# Antibody Fv designs against a Streptomyces STAS domain-containing protein

Target, a STAS domain-containing protein from Streptomyces: MTKSAEFAEDGIPQGFVASGAHTYKSRGVATVTRDLSAPPDTWLLVVRGEFDRDTLPCLRAALDDAYAADAERIALDLSGVTFGDSSFLNELLEAHGHPGQLVLVGPFTGQIRRLFELTGTDQVLALAADRADAGLARHPG

Starting Fv, numbered sequentially along each chain: VH: EVQLVQSGGDLVQPGGSLRLSCAVSGFTIDRFLMTWVRQAPGRGLEWVSLILFDRVIFYADSVKGRFTISRDNSKNTLYLQMNSLRVEDTAVYYCARLRTDFTPENDDDYWGQGTLVTVSS VL: DIQMTQSPSALSASVGDRVTITCQASQDVSKYVNWYQQKPGKAPKLLIYDASNLDTGVPSRFSGGGSGTDFTFTISSLQPEDIATYYCHQDYRSPLTFGQGTKVELK

Predicted starting complex, target first:
């Protein structure tokens, strides 16, 4: 089922188009897809594209759904993220502050890895090198 | 052609304020790591501050709470607002885009010409 | 904060001598050490980035090496135009600290 863009406050568009319960899209190049192959206690969210203030709503919506479901663990697969700015970084830090576990799953692109290193957020957030390191399903090569 | 043209250096008294400007041409500053580096007379280089994107900002401990880095995208200009100046802030101040692997276009360093700030009674 | 400690703080050498400068980081900085040359009254000039890569147009007599915490910078045959102060610099993690510098002079 495809959702229309939903206005947040005062009728202002949130800048995303939901296309079913499992996929969240922002306008442009950003998507988040819930991967149902994960164990029942885990929301695996596959995050793709470039993330800034304008594209962030799809990630926020996916995270909000995980929070509403009382997910014990959220795994964000960031291997498809090619760019993130201060808005993206703040969203990850806010998710870290929620009840439950958050793990960020690589391999991380050079921009994202360097952003985490430069800012020291790699010392605050839980990082896994890949899905296998996070205890999630592997894909044959 | 990339150019970083600095202005705003002056002689000020301790406790005074000054704003340094770094006007940039040849690239837009919004996706690049921009920094201020200073050098007191006869001394080494000291990193002062950086800005990356619009809100990833860091300061050296020696200037925290007194200095503010900012930019104006409409003018493609980097600023350093310096308040509560001290004699030990006397230095040549450089603005720079440092080579990084954040952006494929960031293939080299670019430095301004430097501007002298003198804090003296 | 990551401290960068250069050695020596100054040296004198003759034209043609090999010059070696070392830099030690207080924490692991991977390969993210750069080397700068500065002449009086000029902005610093990048020579070496990511420990060992020469910047565009830098003569091959300059080289760098190391990773982790221990880094070296070498001028294989000192030329008169190489008289300057040299700085190591880390850009692994903010704050982006410099070494204290090494002044290279002619004997």
């Amino acid at each position: 089922m495809t959702k229309s863009a939903e206005f947040a406050e005062d009728g202002i568009p949130q800048g995303f188009v939901a296309s079913g319960a499992h996929t969240y899209k922002s306008r442009g190049v950003a998507t988040v897809t819930r991967d149902l192959s994960a164990p029942p206690d885990t929301w695996l969210l596959v995050v793709r594209g470039e993330f800034d203030r304008d594209t962030l709503p799809c990630l926020r919506a996916a995270l909000d759904d995980a929070y509403a479901a009382d997910a014990e663990r959220i795994a964000l697969d960031l291997s498809g993220v090619t760019f993130g700015d201060s808005s993206f970084l703040n969203e990850l830090l806010e998710a870290h502050g929620h009840p439950g576990q958050l793990v960020l799953v690589g391999p991380f692109t050079g921009q994202i890895r360097r952003l985490f290193e430069l800012t020291g957020t790699d010392q605050v957030l839980a990082l896994a090198a890949d899905r296998a390191d996070a205890g999630l399903a592997r894909h044959p090569g | 052609e990339v150019q970083l043209v600095q202005s705003g250096g002056d002689l000020v008294q301790p406790g005074g304020s000054l704003r340094l400007s770094c006007a940039v041409s040849g690239f837009t500053i919004d996706r690049f790591l921009m920094t201020w580096v200073r050098q007191a007379p006869g001394r080494g280089l000291e990193w002062v501050s950086l800005i990356l994107f619009d809100r990833v900002i860091f300061y050296a401990d020696s200037v925290k709470g007194r200095f503010t880095i900012s930019r104006d995208n409409s003018k493609n200009t980097l600023y350093l607002q310096m308040n509560s100046l001290r004699v030990e802030d006397t230095a040549v101040y450089y603005c720079a885009r440092l080579r990084t692997d954040f952006t494929p276009e960031n293939d080299d360093d670019y430095w301004g010409q430097g501007t002298l700030v003198t804090v003296s009674s | 904060d990551i401290q960068m400690t250069q050695s020596p703080s100054a040296l004198s050498a003759s034209v043609g001598d090999r010059v070696t400068i070392t830099c030690q980081a207080s924490q692991d900085v991977s390969k993210y050490v750069n080397w700068y040359q500065q002449k009086p009254g000029k902005a610093p000039k990048l020579l070496i980035y990511d420990a060992s890569n020469l910047d565009t147009g830098v003569p091959s007599r300059f080289s760098g090496g190391g990773s982790g915490t221990d880094f070296t910078f070498t001028i294989s045959s000192l030329q008169p135009e190489d008289i300057a102060t040299y700085y190591c610099h880390q850009d692994y993690r903010s704050p982006l600290t410099f070494g204290q510098g090494t002044k290279v002079e002619l004997k």

All structures and binding outcomes here are computer predictions, not measurements.

## The light-chain CDR-L3 loop

The first design is light-chain R93G. Arg93 forms a salt bridge with target Asp122, hydrogen-bonds to the Glu117 backbone and packs against Glu117 and Gln123. Predicted binding is weaker than for the starting Fv, which remains the baseline. Glycine only grazes target Glu117 and Leu118, and the pose shifts, taking heavy-chain Phe53 off target Phe83 and Asp85. The long, charged side chain probably helps anchor the Fv.

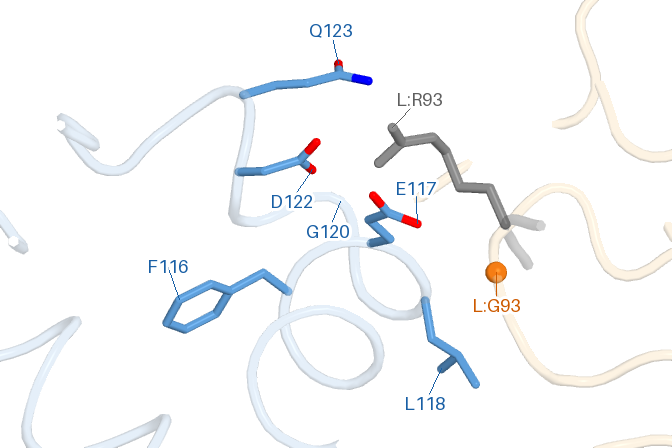
Light-chain R93G near target Glu117, Asp122 and Gln123, with the old side chain gray, the new one orange and target residues blue. These views use one predicted model apiece and draw its polar contacts as dashes; the text goes by what most predictions agree on, which may be fewer bonds.

Light-chain Y92W replaces a tyrosine that packs against target Glu117 and makes a backbone hydrogen bond with Arg114. Predicted binding is about the same, and the mutation is not kept. Tryptophan rests on target Arg114 instead, and the pose shifts. A larger ring seems to fit without adding an advantage.

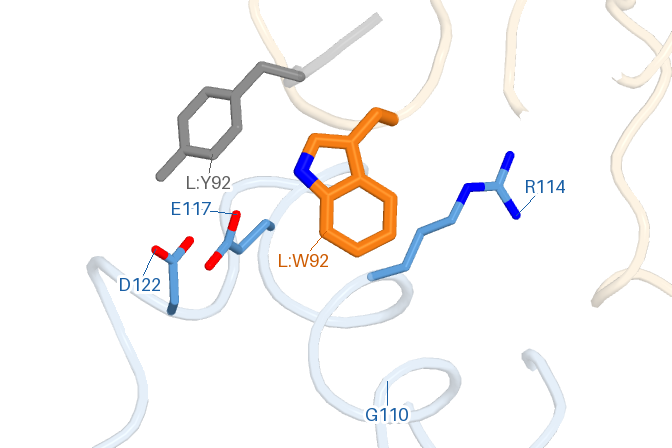
Light-chain Y92W with target Arg114 and Glu117.

Light-chain S94M alters a serine whose backbone hydrogen-bonds to that of target Leu118. The baseline stands, as predicted binding hardly changes. Methionine retains the bond and adds packing on Leu118, suggesting that the main chain matters more here than the side chain.

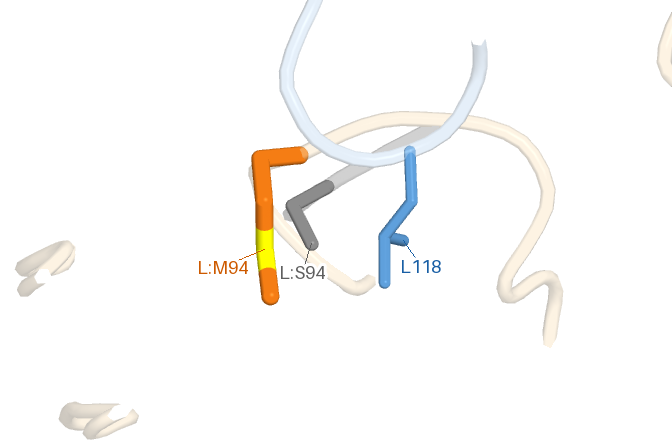
Light-chain S94M beside target Leu118.

## The target helix around Arg114

In CDR-H3, heavy-chain F102L exchanges a ring that packs against target Arg114, Leu115 and Leu118. Predicted binding is stronger, and this design becomes the baseline. Leucine stays on Arg114 and Leu115 but loses Leu118. Meanwhile light-chain Tyr92 gains a backbone-to-backbone hydrogen bond with target Leu118, and heavy-chain Phe53 reaches target Ser86. A smaller hydrophobic side chain may let the neighboring loops settle closer.

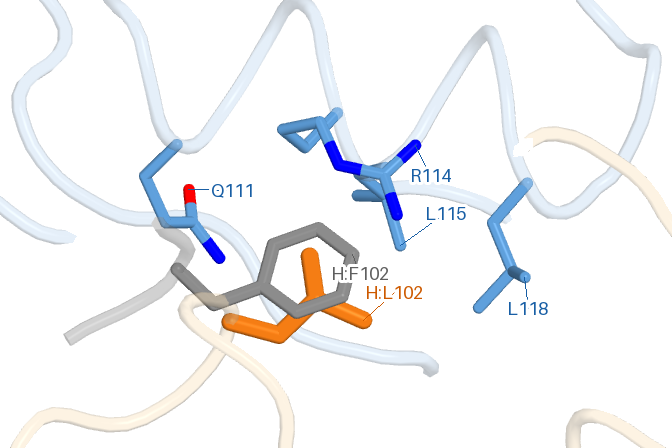
Heavy-chain F102L with target Arg114, Leu115 and Leu118.

Next comes light-chain Y92E, at the tyrosine that now has backbone hydrogen bonds with target Arg114 and Leu118 as well as packing on Glu117. The result is weaker predicted binding, so tyrosine stays. Glutamate loses those contacts and sits close to target Glu117, where the two negative charges likely repel.

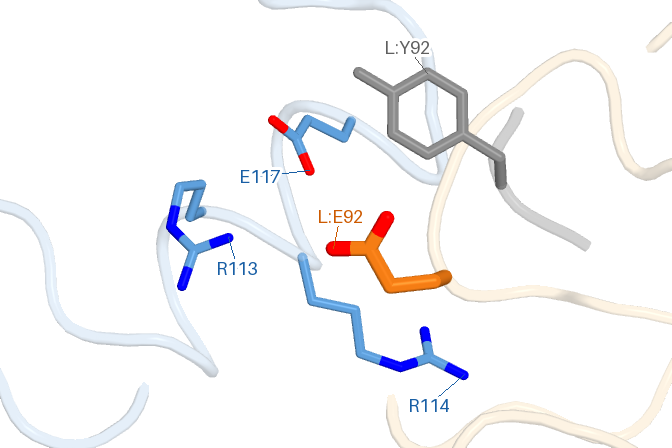
Light-chain Y92E with target Arg114 and Glu117.

## The heavy-chain CDR-H2 loop

Heavy-chain V56H changes a valine that rests on target Ser86. Predicted binding stays level with the baseline, which keeps its valine. Histidine hydrogen-bonds to Ser86 and extends the packing to target Leu89. The cost of stripping water from a polar ring may offset these added contacts.

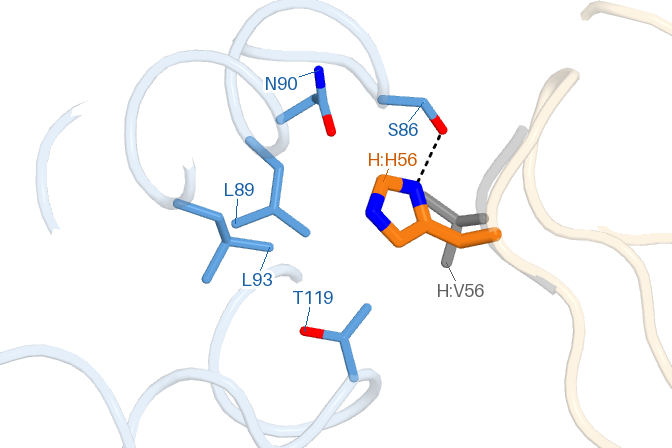
Heavy-chain V56H with target Ser86 and Leu89.

The next design combines heavy-chain F58H + heavy-chain N106P + light-chain S52D. Phe58 packs against target Thr119, while the other two residues have no stable target contact. Together the mutations make predicted binding weaker, and none is kept. His58 trades the packing for a hydrogen bond to the Thr119 backbone, and Pro106 and Asp52 still make no lasting contact. Lost packing is a plausible cause, but proline could also reshape CDR-H3, and the effects cannot be separated.

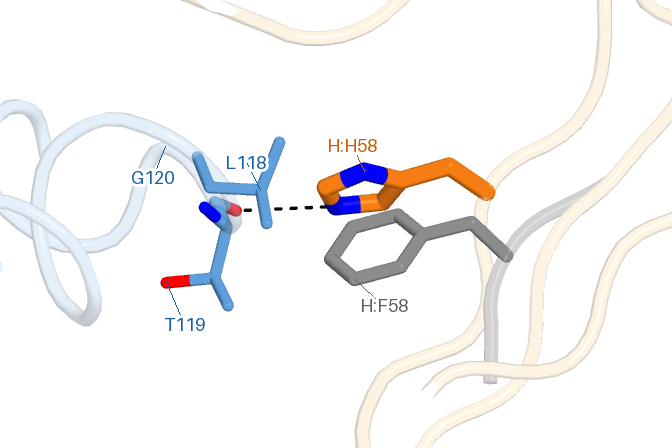
Heavy-chain F58H with target Leu118, Thr119 and Gly120.

Heavy-chain F53R replaces the ring lying across target Phe83, Asp85 and Ser86. Predicted binding is much weaker, and the baseline holds. Arginine touches only Phe83 and forms no salt bridge with Asp85. A flexible, charged chain appears to be a poor substitute for a flat ring on this surface.

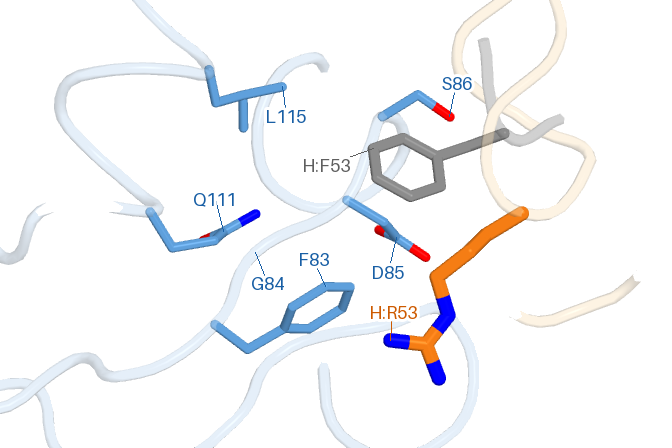
Heavy-chain F53R with target Phe83, Asp85 and Ser86.

Heavy-chain F53Y adds a hydroxyl to that same ring. There is little change in predicted binding, so phenylalanine remains. Tyrosine preserves the packing on target Phe83 and Asp85, loses Ser86 and hydrogen-bonds to Gln111. Together with the arginine result, this suggests that the ring is the useful feature and the hydroxyl is optional.

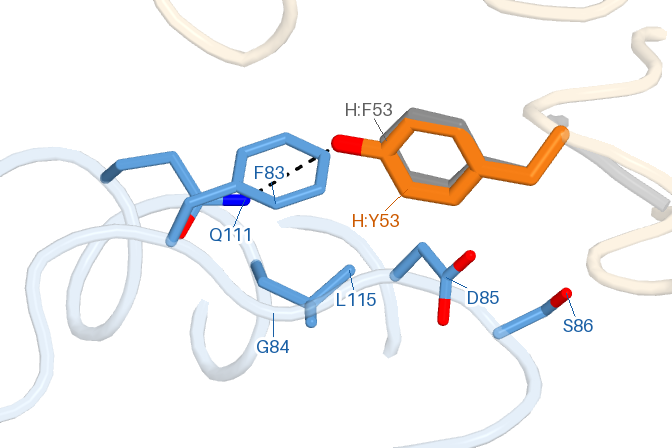
Heavy-chain F53Y with target Phe83, Asp85 and Gln111.

## The target surface from Arg113 to Gln123

Light-chain R93Q puts a neutral amide in place of the arginine, which in this baseline pairs with target Asp122, hydrogen-bonds to the Glu117 backbone and packs on Gln123. Predicted binding becomes far weaker, and the mutation is dropped. Glutamine merely brushes the surrounding target residues, with neither the salt bridge nor the hydrogen bond. Polarity alone apparently cannot replace arginine's charge and reach.

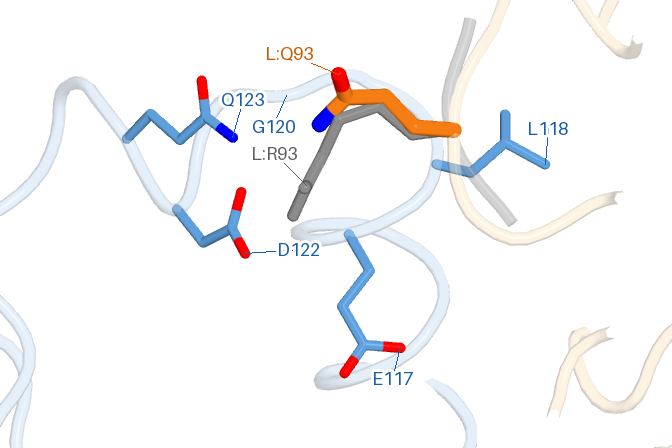
Light-chain R93Q with target Glu117, Asp122 and Gln123.

In CDR-L1, light-chain Y32G removes a tyrosine that packs on target Arg114 and, in this baseline, hydrogen-bonds to Arg113. The design has weaker predicted binding and is set aside. Glycine has no lasting contact with the target. Aromatic rings pack well against arginine side chains, and losing that support probably accounts for the drop.

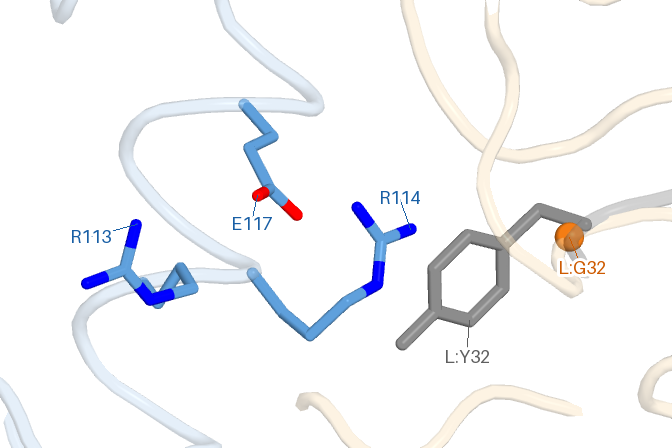
Light-chain Y32G with target Arg113 and Arg114.

Light-chain R93G is now made on the baseline carrying heavy-chain Leu102, again removing the arginine that contacts target Glu117, Asp122 and Gln123. This time predicted binding is much weaker, and arginine stays. Glycine scarcely reaches the target, and neighboring light-chain Tyr92 loses its backbone bond with target Leu118. The arginine may therefore also help hold its loop against the helix.

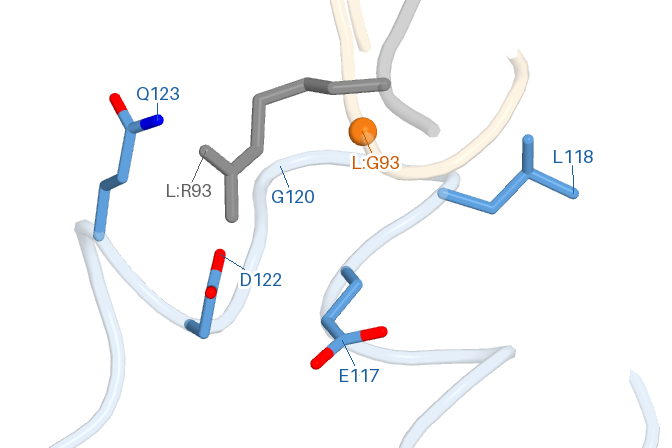
Light-chain R93G with target Glu117, Leu118 and Asp122.

Heavy-chain F58E, made alone, places an acid where the ring packs against target Thr119. Compared with the baseline, predicted binding is weaker, so Phe58 is retained. Glutamate still touches Thr119, but the pose shifts. Heavy-chain Phe53 leaves target Phe83 and Asp85, and heavy-chain Arg31 approaches the like charge of target Arg53. A nonpolar ring at position 58 may help keep the heavy chain seated.

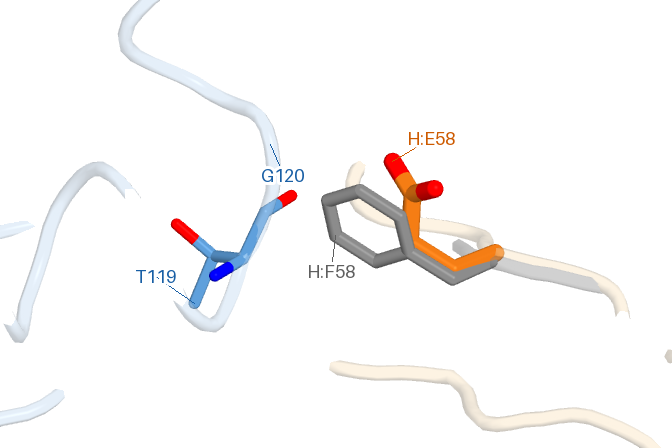
Heavy-chain F58E with target Thr119 and Gly120, the old binder laid onto the new pose.

Light-chain R93N substitutes a short amide for the arginine that bridges to target Asp122 and contacts Glu117 and Gln123. It gives weaker predicted binding and is not carried forward. Asparagine keeps the hydrogen bond to the Glu117 backbone, which may explain why the loss is milder than with glutamine or glycine on this baseline. Like them, it lacks the salt bridge.

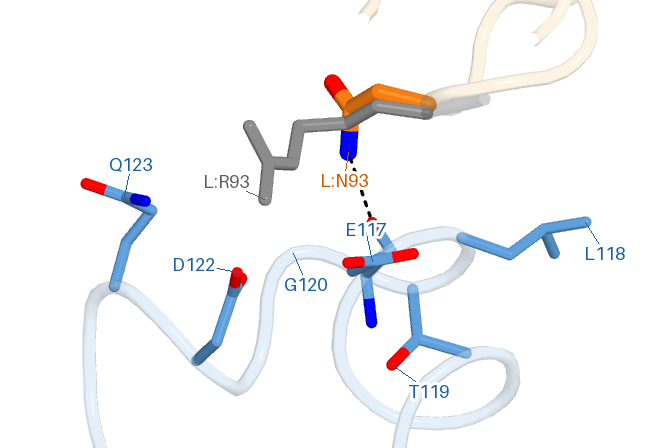
Light-chain R93N with target Glu117, Asp122 and Gln123.

## The CDR-L3 and CDR-H3 loops

Light-chain D91I changes an aspartate whose contact with target Arg114 is a backbone hydrogen bond. Predicted binding comes out stronger, making this the new baseline. Isoleucine keeps the same bond, and light-chain Arg93 gains packing on target Gly120. The contacts do little to explain the gain. One possibility is that a nonpolar side chain is easier to bury here than an acid without a steady salt bridge.

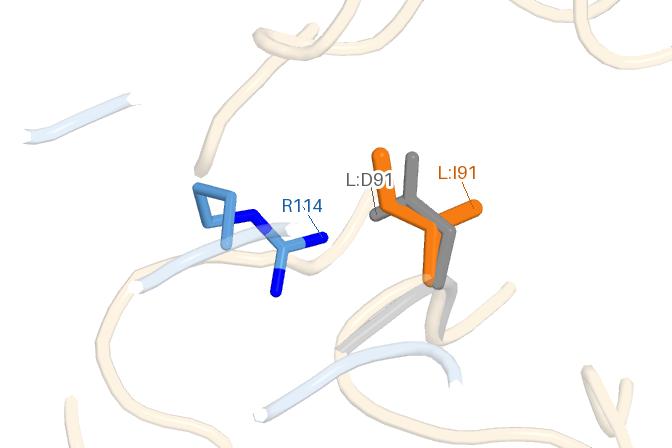
Light-chain D91I beside target Arg114.

The following design is I29V + L102I + P104R, all heavy-chain mutations. Leu102 packs on target Arg114 and Leu115 and has a backbone hydrogen bond with Gln111, whereas Ile29 in CDR-H1 and Pro104 in CDR-H3 have no stable target contact. Predicted binding is stronger, and all three enter the baseline. Ile102 keeps leucine's contacts and adds Leu118. Arg104 forms salt bridges with target Glu50 and Asp52 and packs on Phe83, while Val29 makes no steady contact. Both the charge pairing and the broader hydrophobic packing could help, but no design isolates either.

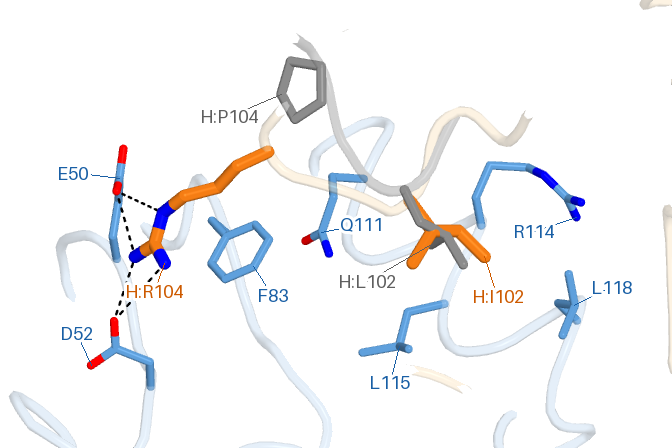
Heavy-chain L102I + P104R with target Glu50, Asp52, Phe83, Arg114, Leu115 and Leu118.

## The whole interface

That last design is the best overall, with a confidently modelled interface and much stronger predicted binding than the starting Fv. It carries heavy-chain I29V + F102I + P104R and light-chain D91I.

Final Fv: VH: EVQLVQSGGDLVQPGGSLRLSCAVSGFTVDRFLMTWVRQAPGRGLEWVSLILFDRVIFYADSVKGRFTISRDNSKNTLYLQMNSLRVEDTAVYYCARLRTDITRENDDDYWGQGTLVTVSS VL: DIQMTQSPSALSASVGDRVTITCQASQDVSKYVNWYQQKPGKAPKLLIYDASNLDTGVPSRFSGGGSGTDFTFTISSLQPEDIATYYCHQIYRSPLTFGQGTKVELK

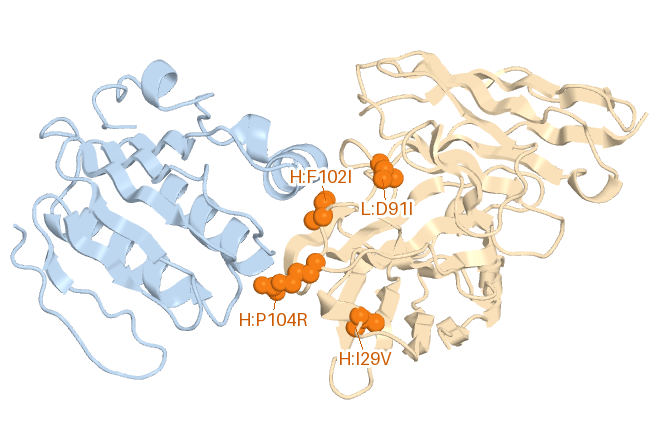
The final complex, with the target pale blue, the binder pale orange and side chains that differ from the start as orange spheres.

Along the target helix bearing Arg114, Leu115 and Leu118, the predictions favor a branched aliphatic residue at heavy-chain 102, isoleucine over aspartate at light-chain 91, and aromatic rings at light-chain 32 and 92. Light-chain 91, 92 and 94 also hold this helix through backbone hydrogen bonds.

On the neighboring surfaces, the predictions favor an aromatic ring at heavy-chain 53, over target Phe83 and Asp85, and phenylalanine at heavy-chain 58, against target Thr119. Target Asp122 is best served by arginine at light-chain 93, where every replacement tried weakens predicted binding. Arginine at heavy-chain 104 complements target Glu50 and Asp52, though its support comes only from a combined design.

The predictions argue against acids at light-chain 92 or heavy-chain 58, arginine at heavy-chain 53, and glycine at light-chain 32 or 93. Extra contacts alone, as at heavy-chain 56 and light-chain 94, bring no predicted gain. The favored binder keeps its rings and backbone bonds and places positive charge where it can pair with the target's acids.